A tryptophan on a beta strand is the most distinctive residue of this site on the target, a non-heme iron oxygenase ferredoxin subunit. The binder is a nanobody, numbered sequentially along its chain rather than by an antibody scheme. All structures and outcomes here are computed predictions, and none has been confirmed by experiment.

Target: MEGVMEYKRVARVTDLPPGQRLAVWISGVKVMLVNVDGNIFAVDEQCTHMRCSLLTGALRGTIISCPCHLAEFDLRDGKVLKGPATVALPTYKVKIEGDEILVEEKPPEIV

Starting nanobody: QVQLVESGGGSVQAGGSLRLSCAASGSISRILEFGWYRQAPGKQRELVAAIDFFGGTYYADFVKGRFTISRDNAKNTVYLQMNSLKPEDTAVYYCKAEDTSVGGGGGYQDYWGQGTQVTVSS

Predicted starting complex, target first:
Amino acid sequence: MEGVMEYKRVARVTDLPPGQRLAVWISGVKVMLVNVDGNIFAVDEQCTHMRCSLLTGALRGTIISCPCHLAEFDLRDGKVLKGPATVALPTYKVKIEGDEILVEEKPPEIV
Amino acid sequence: QVQLVESGGGSVQAGGSLRLSCAASGSISRILEFGWYRQAPGKQRELVAAIDFFGGTYYADFVKGRFTISRDNAKNTVYLQMNSLKPEDTAVYYCKAEDTSVGGGGGYQDYWGQGTQVTVSS
Repeated sequence: MEGVMEYKRVARVTDLPPGQRLAVWISGVKVMLVNVDGNIFAVDEQCTHMRCSLLTGALRGTIISCPCHLAEFDLRDGKVLKGPATVALPTYKVKIEGDEILVEEKPPEIV
Repeated sequence: QVQLVESGGGSVQAGGSLRLSCAASGSISRILEFGWYRQAPGKQRELVAAIDFFGGTYYADFVKGRFTISRDNAKNTVYLQMNSLKPEDTAVYYCKAEDTSVGGGGGYQDYWGQGTQVTVSS
């Protein structure tokens, strides 16, 4: 059964109002959830440059800046918009079911 | 603010078990994550295990299935069950509590306990 994507309930929508972000643990990976104007994105919590937390980085639209060395990533696809990072930020698919936020559960060996 | 008090540390022979507890008190709204860290003499403090409010967990690779983290949200308490202890597990173990949410104007706070010594003898 290739392609069966497991989703995990990780938080409630009421816990993540627009403009806010929070981190959760999914299969050993710390994932940052970000609500941008009602759209919820899920990305690795750590910058791909030096693994600094993105939780306190500046957020402008869907662009997150790492607070350590100011790399910038697009939350929509993880694309690096500004170095020093050179590797895209891993992203995760998100489903909303009622008040439940569900996030794809990637294979453990990716962690 | 929030105070964290660890307990359950001590000395045990290799292969033994200990259960650490960390109770949070004070001005508590909601602790989104608890973590257990350890620090051996001359080494950097390292994350051992973490648990979020929603039940997500993390374990460091060196745990290798020997430790289990759990929490009781009603008591604002986190536990670390440590089985099959090795001398290499000897360290001061610290409880950390944090709010893992950040928003426009939101607060981010870290709290640390005083530490509890775990000593594993051969």

That tryptophan, Trp25, shares a strand with the target's Leu22, Ala23 and Val24. The site also includes Val10, Ala11, Leu55 and the charged Asp15 and Lys30. Every edit is made to the nanobody and compared with the best design so far.

## Trial 1: Positions 33, 53 and 100

What happens with Glu33 to Asp, Phe53 to Tyr and Thr100 to Tyr? The design is predicted to bind more tightly, and all three edits carry forward. In CDR3, Thr100 hydrogen-bonded to the backbone of the target's Ala23, whereas Tyr100 lies against Leu22, Ala23 and Leu55. The shorter Asp33, in CDR1, gives up a hydrogen bond to the target's Trp25 and a salt bridge to Lys30. Position 53 makes no lasting contact either way. Broader nonpolar packing may outweigh the lost bonds, though no edit is isolated.

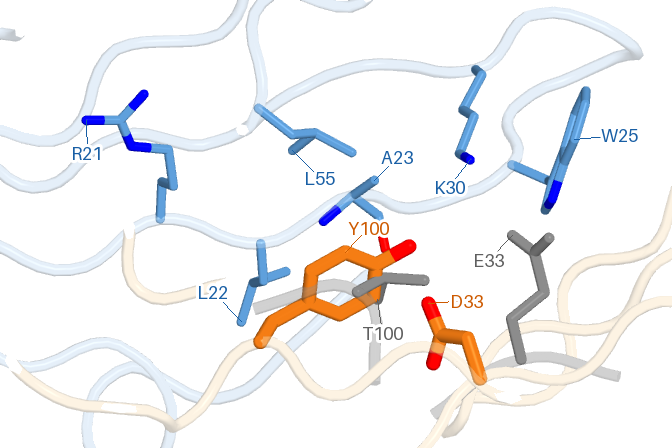
Thr100 to Tyr and Glu33 to Asp, with old side chains gray, new ones orange, and target residues including Leu22, Ala23, Trp25 and Lys30 blue. In every panel, a dashed line is a polar contact in that particular model; a bond that most other predictions lack is treated as absent in the text.

## Trial 2: Positions 30 and 108

How do Arg30 to Met and Tyr108 to Phe fare? By the model, this variant is less likely to bind. Neutral methionine loses the CDR1 salt bridge to the target's Asp15, while Phe108 in CDR3 keeps the packing against the target's Leu55 and Thr56. The missing charge pair is the likelier cause.

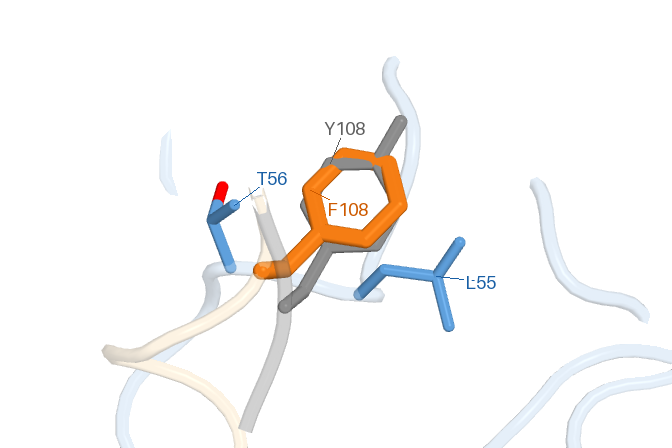
Tyr108 to Phe beside the target's Leu55 and Thr56.

## Trial 3: Positions 32 and 54

What about Leu32 to Asp with Phe54 to Tyr? Predicted binding is tighter, so both edits stay. In CDR2, Tyr54 still covers the target's Val10, Ala11 and Val24. It leaves Leu22, but now hydrogen-bonds to Asp15, plausibly a better match for a carboxylate than a bare ring. Position 32 has no stable contact before or after, though neighboring Asp33 gains a hydrogen bond to the target's Trp25.

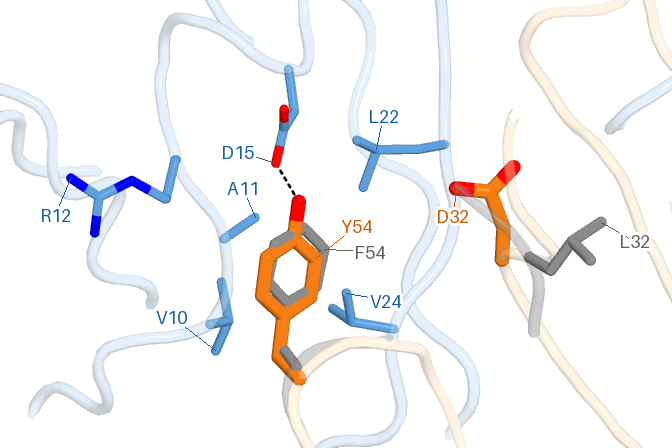
Phe54 to Tyr and Leu32 to Asp, with the target's Val10, Ala11, Asp15 and Val24.

## Trial 4: Positions 106 and 109

What follows from Gly106 to Pro and Gln109 to Ser? The nanobody is predicted to bind more tightly, and this becomes the best design so far. Gly106 only grazed the target's Gln20, and neither new CDR3 residue holds a contact, although Val102 now rests against the target's Asp15. Proline may stiffen this glycine-rich loop, but the contacts alone do not explain the gain.

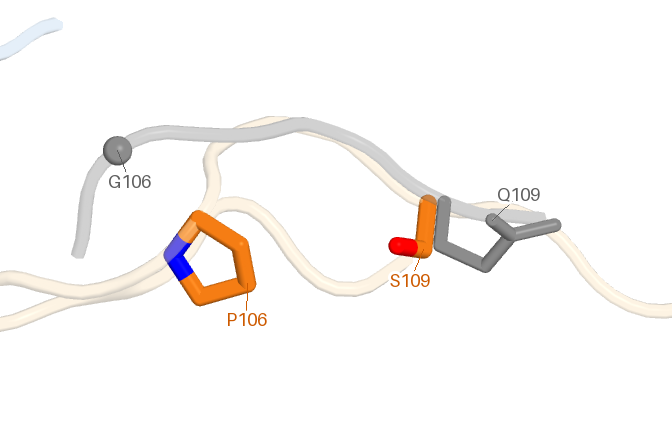
Gly106 to Pro and Gln109 to Ser, with the old binder overlaid on the new pose and no target residue close enough to draw.

## Trial 5: Positions 54 and 102

How does the design respond to Tyr54 to Phe and Val102 to Tyr? It is predicted to bind much more weakly. Phe54 packs in the same place but cannot hydrogen-bond to the target's Asp15. The bulkier Tyr102 leaves Asp15 and merely brushes Gln20. Either loss could contribute.

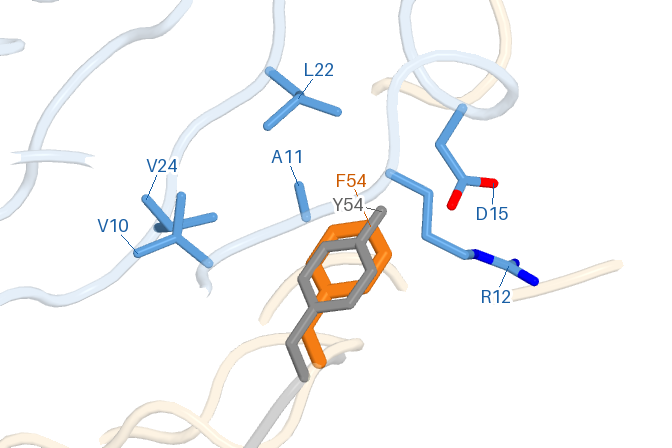
Tyr54 to Phe near the target's Val10, Ala11, Asp15 and Val24.

## Trial 6: Positions 54 and 108

What do Tyr54 to Met and Tyr108 to Trp bring? The model makes binding far less likely. Met54 keeps only the target's Val10, losing Ala11, Val24 and the bond to Asp15. Trp108 still packs against the target's Leu55 and Thr56, and Gly105 gains a backbone hydrogen bond to Leu55, while Val102 leaves Asp15. A flexible chain seems a poor substitute for the tyrosine ring at 54.

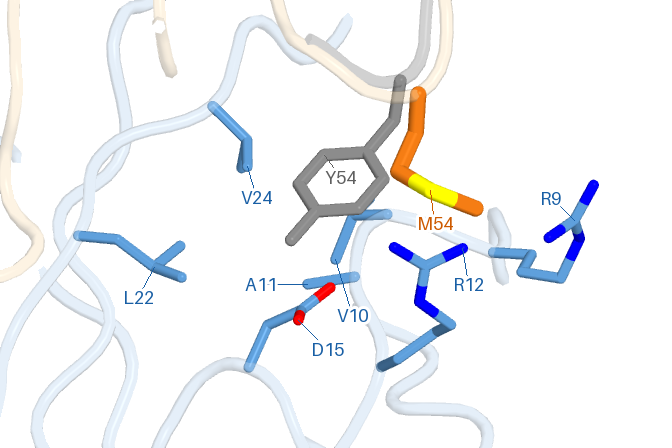
Tyr54 to Met with the target's Val10, Ala11, Asp15 and Val24.

## Trial 7: Positions 54 and 100

What if Tyr54 to Phe is paired with Tyr100 to Thr? Much weaker binding is predicted. The position 54 hydrogen bond to the target's Asp15 goes, as does Val102's contact there, and the small Thr100 loses Leu22, Ala23 and Leu55. A new salt bridge from Asp33 to the target's Lys30 apparently cannot compensate.

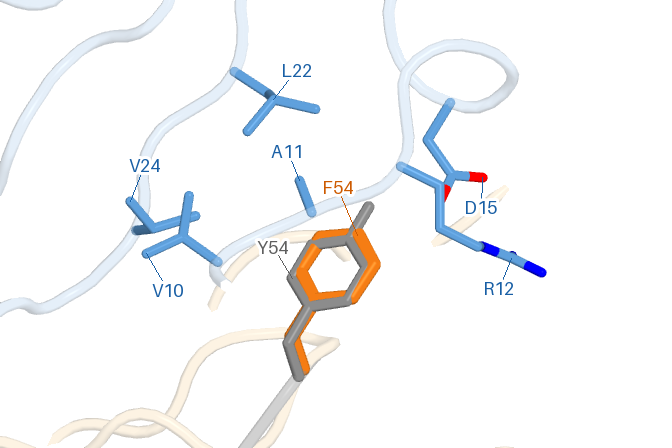
Tyr54 to Phe beside the target's Val10, Asp15 and Val24.

## Trial 8: Positions 54, 58 and 101

Where do Tyr54 to Pro, Tyr58 to His and Ser101 to Asp lead? This variant is far less likely to bind, by the model. No reliable complex emerges, so new contacts cannot be read. Ser101 hardly reached the target, but Tyr58 in CDR2 lay against its Trp25 and Gly28. Replacing both that ring and Tyr54 may remove too much support.

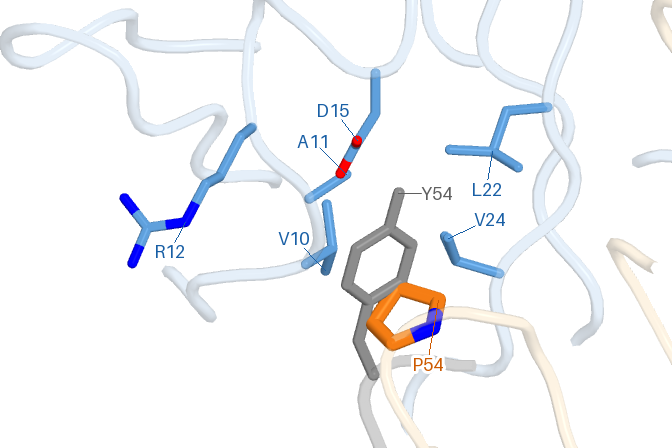
Tyr54 to Pro with the target's Val10, Ala11, Asp15 and Val24.

## Trial 9: Positions 58, 100 and 108

How do Tyr58 to Trp, Tyr100 to His and Tyr108 to Leu compare? Together they are predicted to bind more weakly. All three keep their packing partners, and His100 adds a hydrogen bond to the backbone of the target's Ala23. Arg30 packs against the target's Asp15 as Val102 leaves it. These contacts offer no clear explanation.

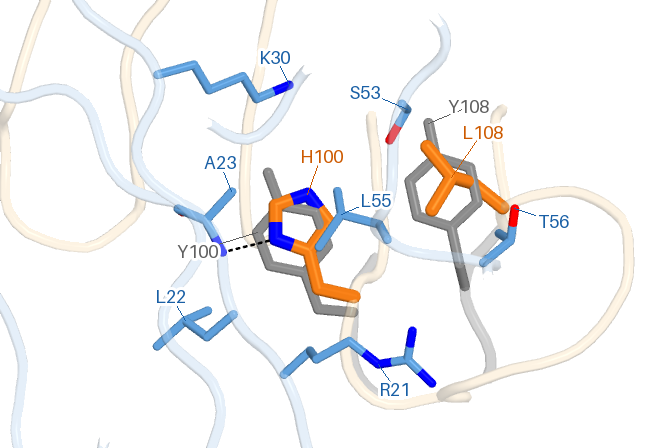
Tyr100 to His and Tyr108 to Leu near the target's Leu22, Ala23, Leu55 and Thr56.

## Trial 10: Positions 104 and 108

What is the effect of Gly104 to Glu and Tyr108 to Asp? Binding becomes less likely in the model. Glu104 loses a glancing contact with the target's Gln20, Asp108 abandons Leu55 and Thr56, and Val102 leaves Asp15. A short, charged side chain probably suits the leucine surface poorly.

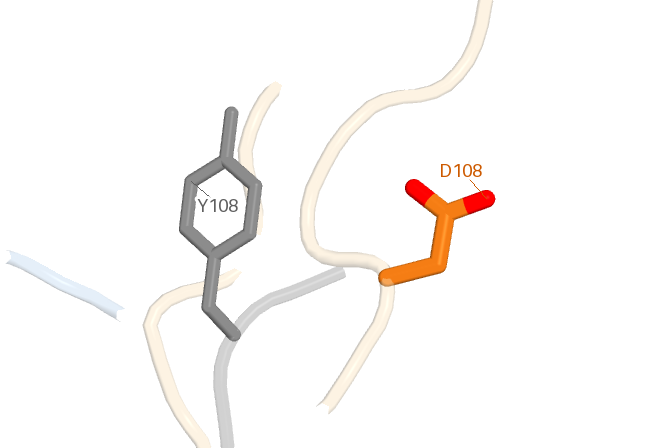
Tyr108 to Asp, with the old binder overlaid on the new pose and no target residue near enough to show.

## Trial 11: Positions 54, 57 and 58

What comes of Tyr54 to Phe, Thr57 to Met and Tyr58 to Thr? The design is predicted to bind far more weakly. Its placement is too uncertain to assign contacts. Thr57 only skimmed the target's Trp25 and Gly28, so losing Tyr58's ring there and Tyr54's hydroxyl at Asp15 seems more important.

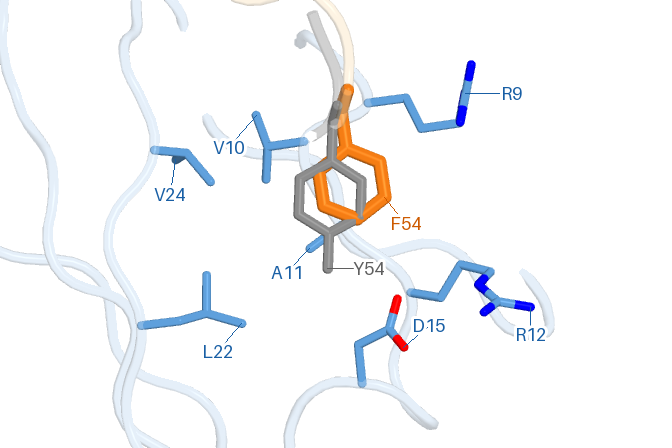
Tyr54 to Phe alongside the target's Ala11, Asp15 and Val24.

## Trial 12: Positions 100 and 104

What happens with Tyr100 to Phe and Gly104 to Asp? By the model, the nanobody is much less likely to bind. Phe100 keeps the target's Leu22, Ala23 and Leu55, while Asp104 drifts from Gln20 and Val102 from Asp15. Such modest changes do not explain the drop, which could reflect the missing hydroxyl or an altered loop.

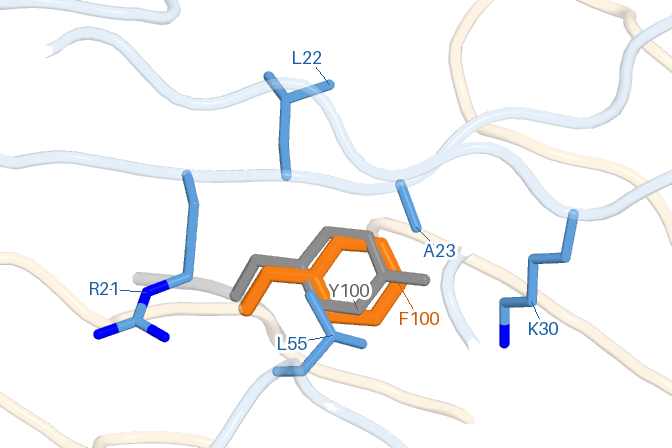
Tyr100 to Phe against the target's Leu22, Ala23 and Leu55.

## Trial 13: Positions 57 and 100

How about Thr57 to Ser with Tyr100 to Arg? Predicted binding is weaker. Ser57 remains peripheral, but Arg100 trades the nonpolar patch for a hydrogen bond to the backbone of the target's Asp15. Arg30 packs against Asp15, Val102 leaves it, and Tyr108 loses the target's Thr56. The uncovered patch probably costs more than the bond returns.

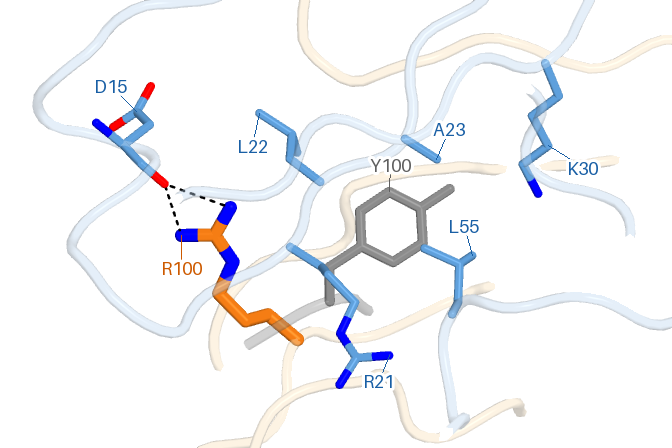
Tyr100 to Arg with the target's Asp15, Leu22, Ala23 and Leu55.

## Trial 14: Positions 33, 53 and 100

What if Asp33 to Glu, Tyr53 to Phe and Tyr100 to Thr restore three starting residues? The result is predicted to bind much more weakly. Glu33 keeps the hydrogen bond to the target's Trp25, packs against it and pairs with Lys30. Position 53 stays out of contact. Thr100, however, only grazes the target's Leu22, and Val102 leaves Asp15. With position 33 gaining contacts, the lost ring at 100 is the leading suspect.

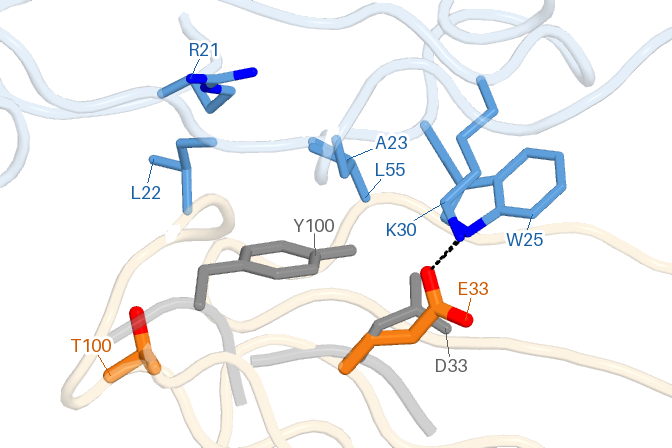
Tyr100 to Thr and Asp33 to Glu near the target's Leu22, Trp25 and Lys30.

## Trial 15: Positions 33 and 103

What do Asp33 to Asn and Gly103 to Asp do? They make binding less likely, by the model. Asn33 preserves the hydrogen bond to the target's Trp25, and position 103 has no lasting contact either way. Tyr54 packs against the target's Asp15 as Val102 withdraws. The contacts leave the cause unclear.

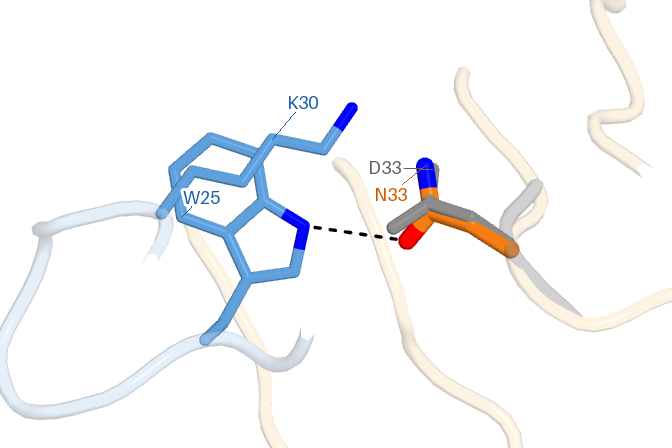
Asp33 to Asn beside the target's Trp25 and Lys30.

## Trial 16: Positions 54 and 58

How do Tyr54 to Ile and Tyr58 to His turn out? Far weaker binding is predicted. The model finds no dependable arrangement. Isoleucine cannot hydrogen-bond to the target's Asp15, and histidine offers Trp25 a smaller, more polar ring, so both edits may contribute.

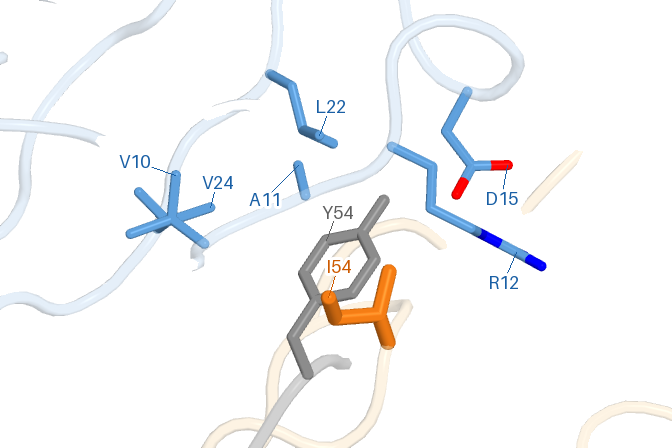
Tyr54 to Ile with the target's Val10, Ala11, Asp15 and Val24.

## Trial 17: Positions 30 and 33

What follows from Arg30 to Ser and Asp33 to Thr? The nanobody is predicted to bind more weakly. Ser30 loses the salt bridge to the target's Asp15, and Thr33 only brushes Ala23 and Trp25, without the hydrogen bond. Ile31 replaces Val102 against Asp15, but that packing seemingly cannot repay two polar losses.

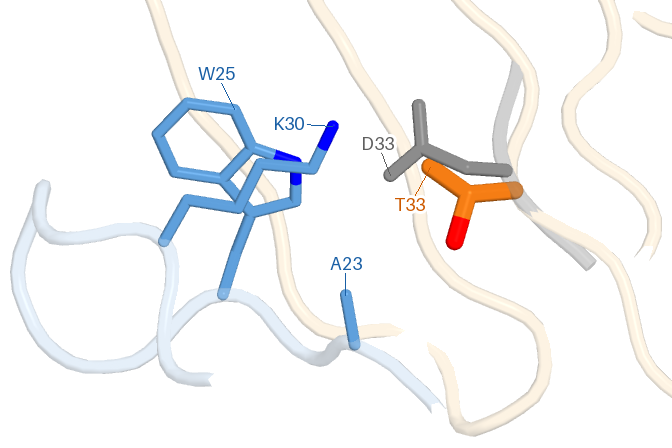
Asp33 to Thr near the target's Ala23, Trp25 and Lys30.

## What the target wants

The best design overall comes from trial 4, carries the edits of trials 1, 3 and 4, and is predicted to bind much more tightly than the start, with a confidently modelled interface.

Final nanobody: QVQLVESGGGSVQAGGSLRLSCAASGSISRIDDFGWYRQAPGKQRELVAAIDYYGGTYYADFVKGRFTISRDNAKNTVYLQMNSLKPEDTAVYYCKAEDYSVGGGPGYSDYWGQGTQVTVSS

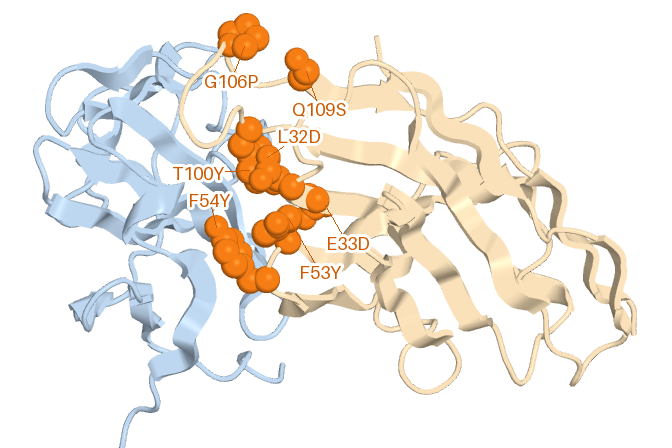
The whole final complex, with the target pale blue, the binder pale orange and side chains that differ from the start as orange spheres.

Because edits always came in groups, each preference is an inference. The predictions favor tyrosine at binder position 54, covering the target's Val10, Ala11 and Val24 while hydrogen-bonding to Asp15. They also favor tyrosine at 100, over the target's Leu22, Ala23 and Leu55, and a large side chain such as Tyr108 against Leu55 and Thr56.

In the favored design, the binder's Leu47, Ala50, Asp52 and Tyr58 surround the target's Trp25, and Asp33 accepts its hydrogen bond. The binder's Arg30 and compact Val102 meet the target's Asp15, while Glu98 pairs with Lys30.

The predictions argue against replacing Tyr54, especially together with Tyr58, placing small or charged residues at 100 or 108, and removing the positive charge at 30. Every variant that added an acidic residue to CDR3 also fared worse, though always alongside other edits.